# A Two-Helix Minibinder on an SCP2 Domain

The residue to watch is a tyrosine on one of the target's strands, where side chains from both helices of the binder meet. The target is an SCP2 domain-containing protein from a marine sediment metagenome, and the binder is a 67-residue minibinder. Every effect below rests on how a structure prediction model scores the interface; structures and outcomes alike are computed, not measured.

Target sequence: MVMPRLRERETEPEQPLPTVRVCWDELFDFLQKLFKPKAARAWTVLENLDAETSTNYKKVFETQVEAGFEGVLDMISLYSENPDSTQWYLEIAGQVQFADKKTFAALTLSYSGLTIHTEQKIKLMVKTDGTATNIAGALSGQLRYLGK

Starting binder sequence: SRLEELKEERSELFREMVRVMKKLIKLIEEGKEDSEEFKRLDKLLRRMEREYNQLQMEIEEEEAAQQ

Predicted starting complex, target first:
């Protein structure tokens, strides 16, 4: 089922809308989130490597969720000027997502708000075949204060 | 050569994409993800990514043709 923001389209004949089964607990939780003050900060990284030639993994970035916060990951971008000569390594919270991965060019990974626990790290690494290559890696998301 | 020209285009597009990404990151840091400026730059970057990927396909086809 597509997650609607409002009605996406007319899909069926005009019946009365079904009685919304509002679970009051779920509605209440939703309303509390709407009115809770946001204790969130931008979580951003942008790092470049110029004319990189290393045939061994070199760190593009390593970012750690600050103690007392949780991270909400939205995206990671992997940009190489020479994708044919480039391989990537990504580790999220100690778990390798991929290694020796060739991307087809510019790749942006979308995570739809993946939660990263406090003090856990995200590490992006890159290597080349020796051909000098400009590299850019980016990350965005939010750091939310745990408050307790 | 055609291959060299395509690779020069790829490098130029790469630099433009990084420039747009830097602007998007700054807007995120300023809390402006809902701004019209952010939306326009985000759409621009997505378009540039598609153009970059098409250019990479042309480069790979040209490389294969030369082998």
């Amino acid at each position: 089922m597509v997650m609607p923001r409002l009605r996406e389209r007319e899909t069926e004949p005009e019946q009365p809308l079904p009685t919304v089964r509002v679970c009051w607990d779920e509605l209440f939780d939703f309303l509390q989130k709407l009115f809770k003050p946001k204790a969130a900060r931008a979580w951003t990284v942008l790092e470049n490597l110029d004319a990189e030639t290393s045939t061994n993994y070199k760190k593009v970035f390593e970012t750690q969720v600050e103690a007392g916060f949780e991270g909400v990951l939205d995206m990671i971008s992997l940009y190489s000027e020479n994708p044919d000569s480039t391989q990537w390594y990504l580790e999220i919270a100690g778990q390798v997502q991929f290694a020796d991965k060739k991307t087809f060019a510019a790749l942006t990974l979308s995570y739809s708000g993946l939660t990263i626990h406090t003090e856990q790290k995200i590490k992006l690494m890159v290597k080349t075949d020796g051909t000098a290559t400009n590299i850019a890696g980016a990350l965005s998301g939010q750091l939310r204060y745990l408050g307790k | 050569s055609r291959l060299e020209e395509l690779k020069e285009e790829r490098s130029e597009l790469f630099r433009e994409m990084v420039r747009v990404m830097k602007k998007l990151i700054k807007l995120i840091e300023e809390g402006k993800e809902d701004s019209e400026e952010f939306k326009r730059l985000d759409k621009l970057l997505r378009r540039m990514e598609r153009e970059y990927n098409q250019l990479q396909m042309e480069i790979e086809e040209e490389e294969a043709a030369q082998q």

That tyrosine is the target's Y79. Around it lie strand residues such as L46, A136 and A138. To one side are loops carrying the acids E81 and D84, along with P83, F104 and A105. Each variant below is compared with the reference, the best design so far, which at first is the starting binder.

## K22→R/L45→M/Y52→K

Problem: What happens when the reference takes K22→R on helix 1 together with L45→M and Y52→K on helix 2?

Solution: A large predicted loss, so the reference stands. In the reference, the binder's K22 lies against the target's L46, L45 against Y79, and Y52 against P83 and A105, with side-chain hydrogen bonds to the backbone of S80 and E81. The variant has no reliable predicted pose, so its new contacts cannot be read. Losing the aromatic ring at position 52 may contribute, but the three substitutions are not separated.

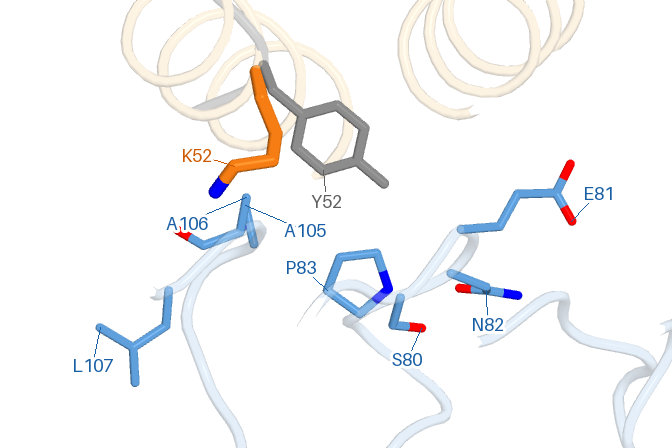
Close-up of Y52→K laid onto the earlier design's pose, with the old side chain gray, the new one orange and target residues including S80, E81, P83 and A105 blue. In every panel, a dashed line is a polar contact in that particular model; the description keeps to bonds found in a majority of the models.

## F14→L/E29→S/E60→K

Problem: How does the reference respond to F14→L and E29→S on helix 1, combined with E60→K on helix 2?

Solution: The model gives a large predicted loss, and nothing is carried forward. F14 of the binder touches the target's Y79, S80, E81, N134 and I135; E29 hydrogen-bonds to T44; E60 rests on F104 but sits near D84, a like charge. The model does not settle on a pose for the variant. Leucine has no aromatic ring, which may matter at position 14, though the other two substitutions could share the blame.

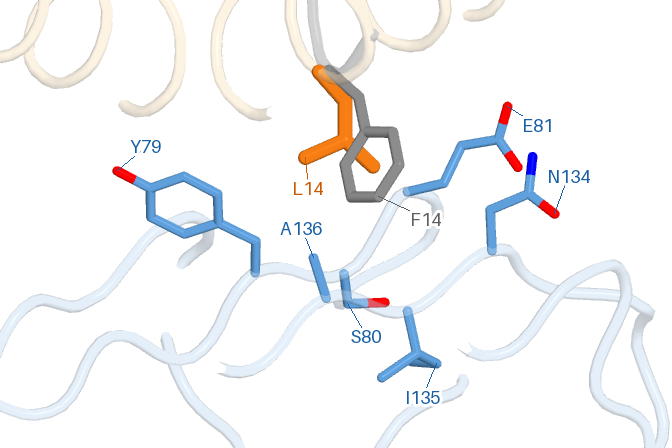
Close-up of F14→L laid onto the earlier design's pose, with the target's Y79, S80, E81, N134, I135 and A136.

## F14→N/V18→K/L45→F

Problem: What do F14→N and V18→K, one helical turn apart on helix 1, do alongside L45→F on helix 2?

Solution: Again a large loss is predicted, and the reference is kept. Before the change, F14 makes its broad contact around the target's Y79 and I135, V18 only grazes N48, Y79 and A136, and L45 meets Y79. Afterward no dependable interface is predicted. One plausible reason is that asparagine and lysine bring polarity and charge to a largely nonpolar patch, but the trial cannot say which substitution matters most.

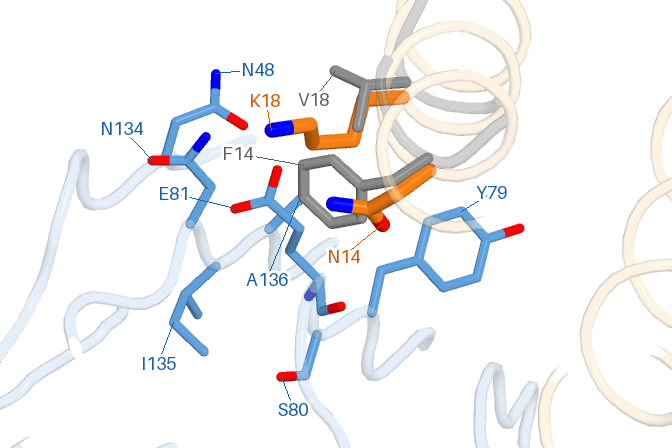
Close-up of F14→N and V18→K laid onto the earlier design's pose, with target residues including N48, Y79, N134, I135 and A136.

## F14→Y

Problem: What does F14→Y do on its own, keeping the ring on helix 1 and adding a hydroxyl group?

Solution: It brings a large predicted loss, and F14 stays. The phenylalanine's modelled contacts with the target's Y79, S80, E81, N134 and I135 have no trustworthy counterpart in the variant. As the only substitution, this one carries the whole effect. The likely inference is that the added polar group is poorly accommodated, so an aromatic ring alone is not enough.

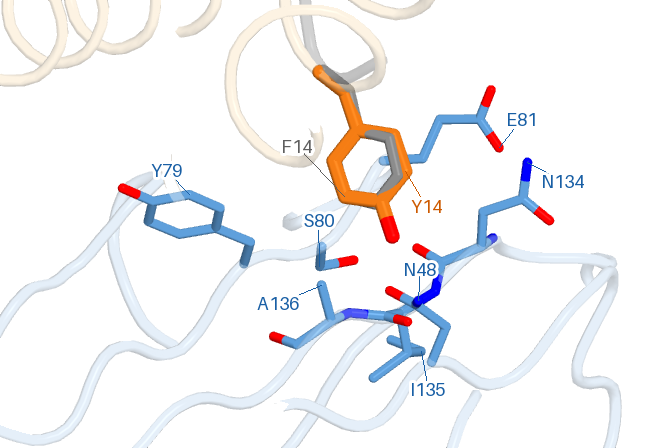
Close-up of F14→Y laid onto the earlier design's pose, with target residues including N48, Y79, S80, E81, N134 and I135.

## F14→R

Problem: What if the same helix 1 position takes a long, positively charged side chain, F14→R?

Solution: The predicted loss is large, and the reference does not change. The target's E81 is nearby and could in principle attract an arginine, yet the model finds no convincing pose. Replacing a nonpolar ring with a charged chain probably costs more beside Y79 and I135 than any attraction to E81 returns.

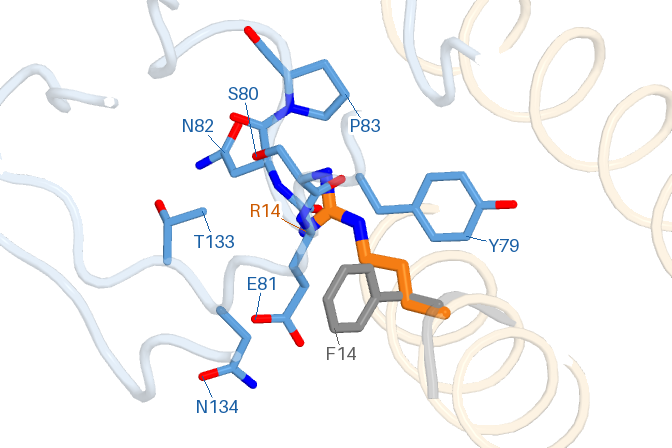
Close-up of F14→R laid onto the earlier design's pose, with target residues including Y79, E81, P83, T133 and N134.

## V18→I

Problem: How much does one extra carbon matter on helix 1, in V18→I?

Solution: A great deal, by this prediction: the loss is large and V18 is retained. The valine makes only light contact with the target's N48, Y79 and A136, and the isoleucine variant yields no pose to rely on. The modelled contacts do not fully explain so strong an effect. Tight space for the added bulk is a reasonable guess.

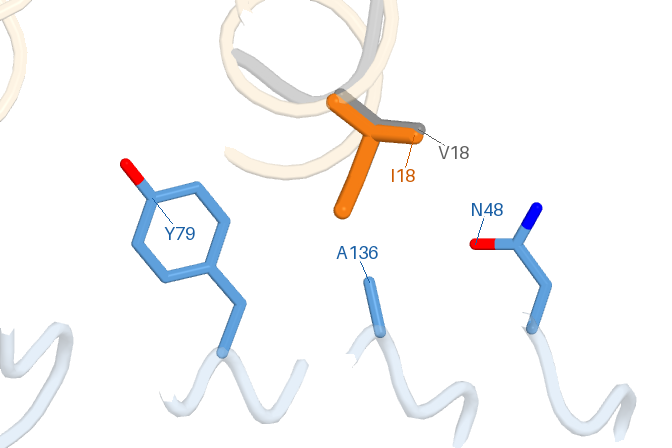
Close-up of V18→I laid onto the earlier design's pose, with the target's N48, Y79 and A136.

## M21→L/Y52→F/Q56→Y

Problem: What follows when M21→L on helix 1 joins Y52→F and Q56→Y on helix 2?

Solution: A predicted gain, so all three substitutions enter the reference. L21 keeps the target's Y79 and A138 and exchanges S77 for L46. F52 gives up the hydrogen bonds to the backbone of S80 and E81 but still covers P83 and A105, now touching E81 as well. Y56 keeps P83 and its hydrogen bond to D84 while adding F104. Some contacts made by R10, S11 and M57 disappear. More nonpolar surface at the interface may help, but the credit is shared for now.

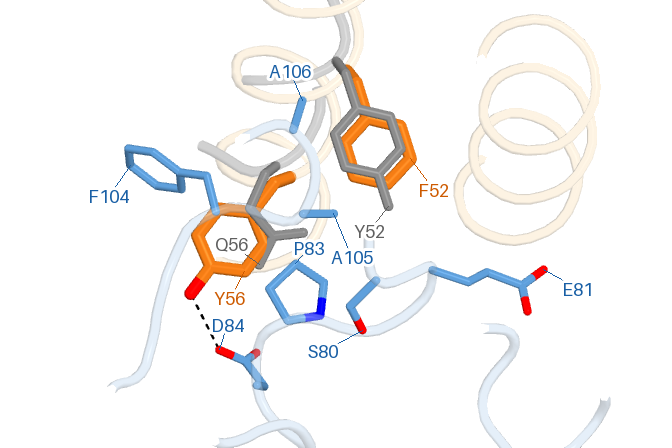
Close-up of Y52→F and Q56→Y, with target residues including S80, E81, P83, D84, F104 and A105.

## R10→H/F52→K/E60→R

Problem: How does the updated reference take R10→H on helix 1 with F52→K and E60→R on helix 2?

Solution: With a predicted loss, plain rather than large, and none of the three is kept. H10 no longer makes R10's hydrogen bond to the backbone of the target's E81. K52 gains one to the backbone of S80 but loses the contacts with E81, P83 and A105. R60 removes the like charge beside D84, yet only grazes that residue. R15 gains a salt bridge with E81, and S11 also touches it. Lost nonpolar contact at position 52 may outweigh these additions, though the substitutions remain entangled.

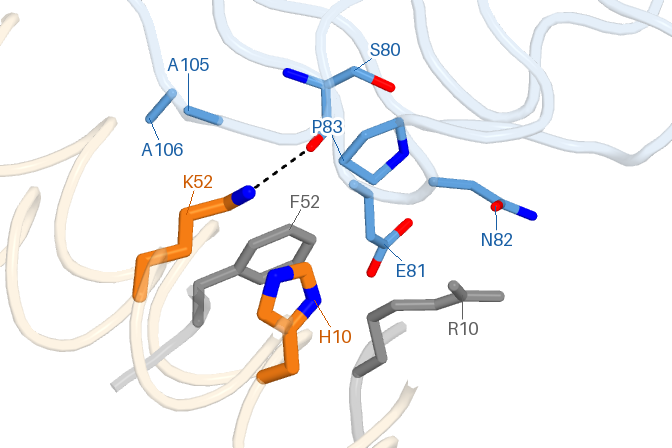
Close-up of F52→K and R10→H, with the target's S80, E81, N82, P83, A105 and A106.

## Y56→Q

Problem: What changes when helix 2 takes Y56→Q, with L21 and F52 left in place?

Solution: There is a predicted gain, and Q56 joins the reference. Glutamine keeps the contact with the target's P83 and the hydrogen bond to D84 but gives up F104, while the binder's S11 regains contact with E81. Fewer contacts at position 56 do not explain an improvement. The comparison does show that the earlier three-part gain did not depend on Y56, which leaves L21 and F52, together, as its likely source.

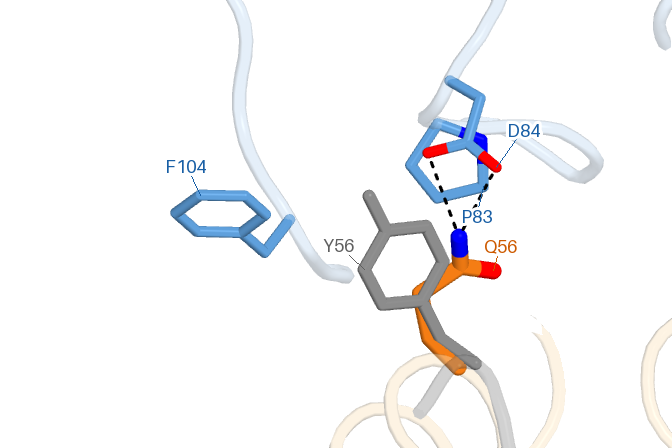
Close-up of Y56→Q, with the target's P83, D84 and F104.

## R15→Q/L21→I/Q56→S

Problem: What is the effect of R15→Q and L21→I on helix 1 combined with Q56→S on helix 2?

Solution: A large predicted loss leaves the reference as it was. Q15 shifts a faint contact from the target's E81 to N134. I21 still reaches L46 and Y79 but not A138. S56 loses the hydrogen bond to D84 and only brushes P83 and F104, and R10 drops its contact with N82. Serine is shorter than glutamine, which may explain the weaker reach at position 56, but the overall loss cannot be assigned to one change.

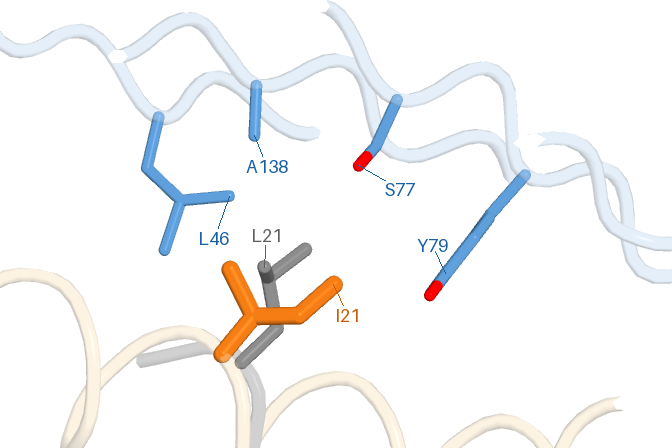
Close-up of L21→I, with the target's L46, S77, Y79 and A138.

## F14→H

Problem: Can a smaller, more polar aromatic ring serve on helix 1, as in F14→H?

Solution: Not according to the model, which predicts a large loss; F14 remains. The phenylalanine's contacts with the target's Y79, S80, E81, N134 and I135 are not replaced by any pose the model trusts. Histidine is aromatic, so its polarity is the likelier problem, in line with the result for tyrosine.

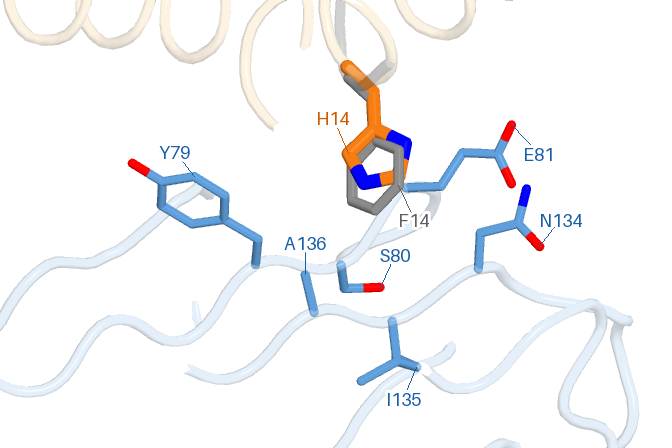
Close-up of F14→H laid onto the earlier design's pose, with target residues including Y79, S80, E81, N134 and I135.

## E33→K/N53→A/E60→Q

Problem: What do E33→K in the loop between the helices, and N53→A and E60→Q on helix 2, do together?

Solution: They produce a predicted gain, and all three are carried forward. E33 has no steady partner, whereas K33 forms a salt bridge with the target's D74. Q60 replaces a like charge near D84 with a hydrogen bond to it, and also touches F104. A53 gives up N53's hydrogen bond to the backbone of A106 and most of its contact with A105. Meanwhile Q56 gains contacts with F104 and A105. Better charge matching is a sensible explanation, but the individual shares are unknown.

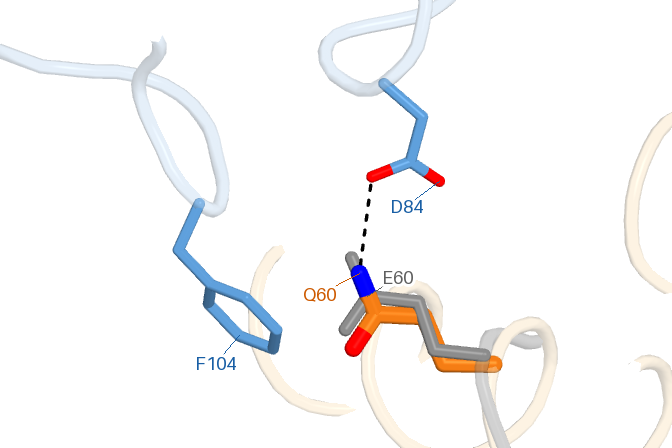
Close-up of E60→Q, with the target's D84 and F104.

## E49→M

Problem: What happens when a charged helix 2 residue becomes nonpolar, in E49→M?

Solution: Essentially no change is predicted, so E49 stays. The glutamate hydrogen-bonds to the target's Y79 and T108; methionine loses both bonds and touches A106 and L107 instead. New nonpolar contact may roughly offset the lost polar ones.

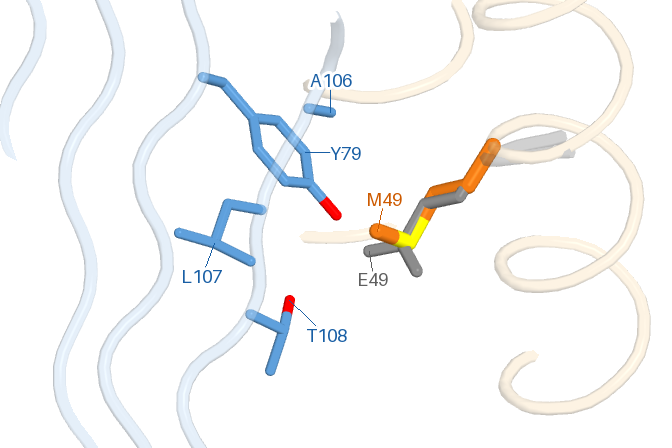
Close-up of E49→M, with the target's Y79, A106, L107 and T108.

## I25→L/E63→K/A65→R

Problem: How does the reference fare with I25→L on helix 1 and E63→K and A65→R near the end of helix 2?

Solution: It comes out level, with neither gain nor loss predicted, and the set is not adopted. L25 keeps the target's T44 and adds L46. K63 turns a like charge near D84 into a salt bridge, while R65, like A65, finds no steady partner. Elsewhere, M57 gains F104, but L21 loses L46 and Q60 loses F104. Those losses may cancel the local benefits.

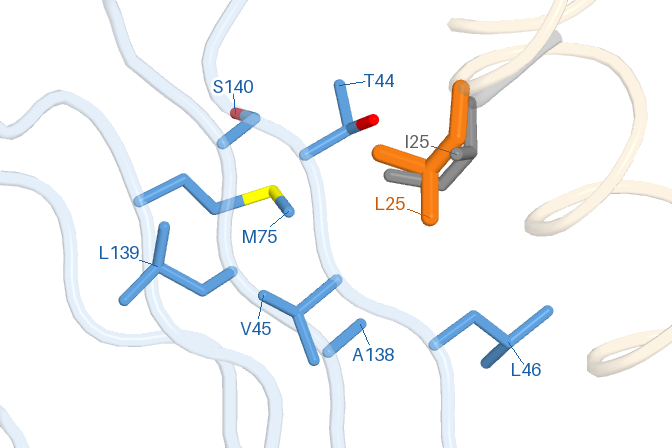
Close-up of I25→L, with target residues including T44, L46, M75, A138 and S140.

## K22→Q

Problem: Does the positive charge on helix 1 matter in K22→Q?

Solution: Hardly, it seems: the prediction is unchanged, and K22 is kept. Both side chains lie against the target's L46. Because that partner is uncharged, losing the lysine's charge probably costs little.

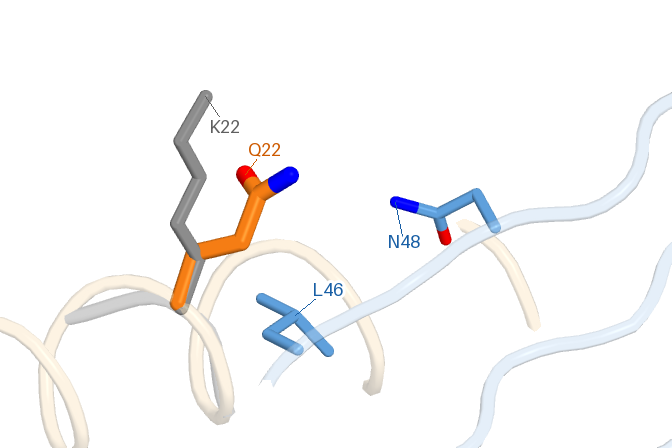
Close-up of K22→Q, with the target's L46 and N48.

## F14→L/I28→L/L45→F

Problem: What do three exchanges among nonpolar residues do, with F14→L and I28→L on helix 1 and L45→F on helix 2?

Solution: They cause a large predicted loss, and the reference holds. F14 and L45 both meet the target's Y79, while I28 meets T44; the variant gives no interface that can be read with confidence. Nonpolar character is preserved throughout, so shape may be what fails, but the trial does not isolate a culprit.

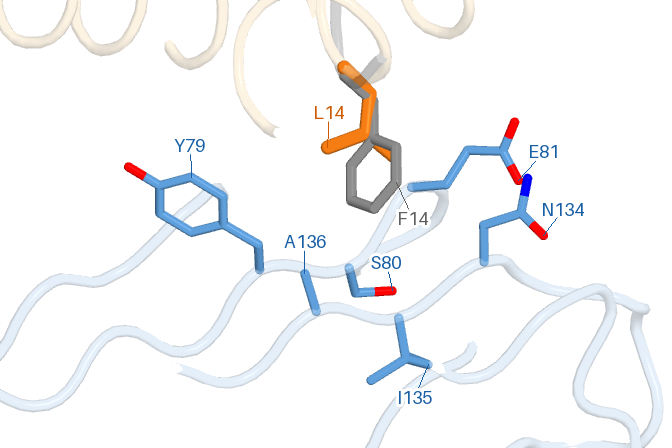
Close-up of F14→L laid onto the earlier design's pose, with target residues including Y79, S80, E81, N134 and I135.

## E29→F

Problem: What does a large aromatic side chain do toward the end of helix 1, in E29→F?

Solution: Little overall: the model predicts no real change, and E29 remains. The glutamate's hydrogen bond to the target's T44 is lost, and F29 only skims A42 and T44. I25 picks up L46 and A138, while Q56 loses its hydrogen bond to the backbone of F104 and its contact with A105. These shifts plausibly balance.

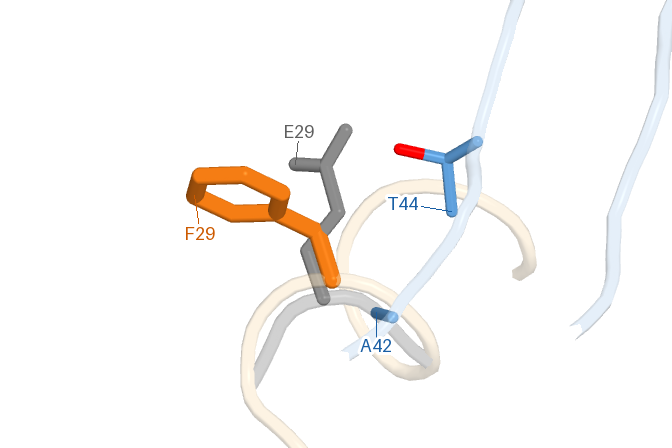
Close-up of E29→F, with the target's A42 and T44.

## The final reference

The best design carries M21→L/E33→K/Y52→F/N53→A/E60→Q relative to the start, with the original Q56 restored. Overall it shows a large predicted gain over the starting binder.

Final binder sequence: SRLEELKEERSELFREMVRVLKKLIKLIEEGKKDSEEFKRLDKLLRRMEREFAQLQMEIQEEEAAQQ

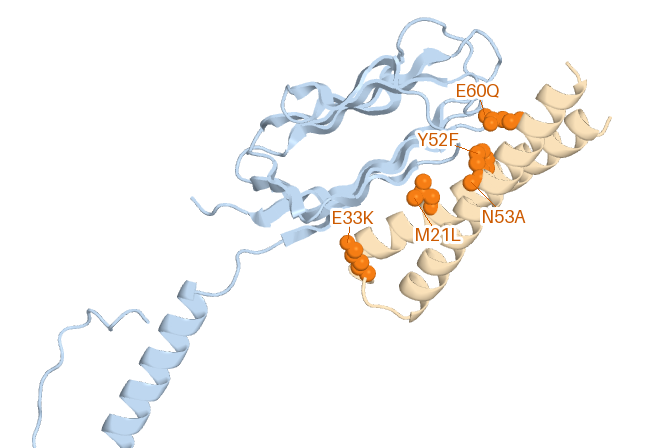
The whole final complex, with the target pale blue, the binder pale orange and the side chains that differ from the start shown as orange spheres.

## What this target wants from a binder

The predictions favor a nonpolar core against the target's Y79, with polar and charged partners around it. Position 14 is the strictest: it wants phenylalanine. Tyrosine, arginine and histidine each bring a large predicted loss alone, and leucine and asparagine appear only in losing combinations. Position 18 favors valine, and the added bulk of isoleucine is best avoided.

Facing P83 and A105, phenylalanine at 52 is favored alongside leucine at 21, though their shares are not separated; lysine at 52 appears only in losing sets. At 56, glutamine is predicted to do better than tyrosine, for reasons the contacts leave open.

Near the acids D74 and D84, K33 and Q60 offer suitable partners, but their gain is shared with A53. Opposite charge is no guarantee: lysine and arginine at 60 both occur in losing sets, and K63 sits in a set that changes nothing. Positions 22, 29 and 49 look tolerant of the single substitutions tried, so they are reasonable places to vary while the core around F14 is left intact.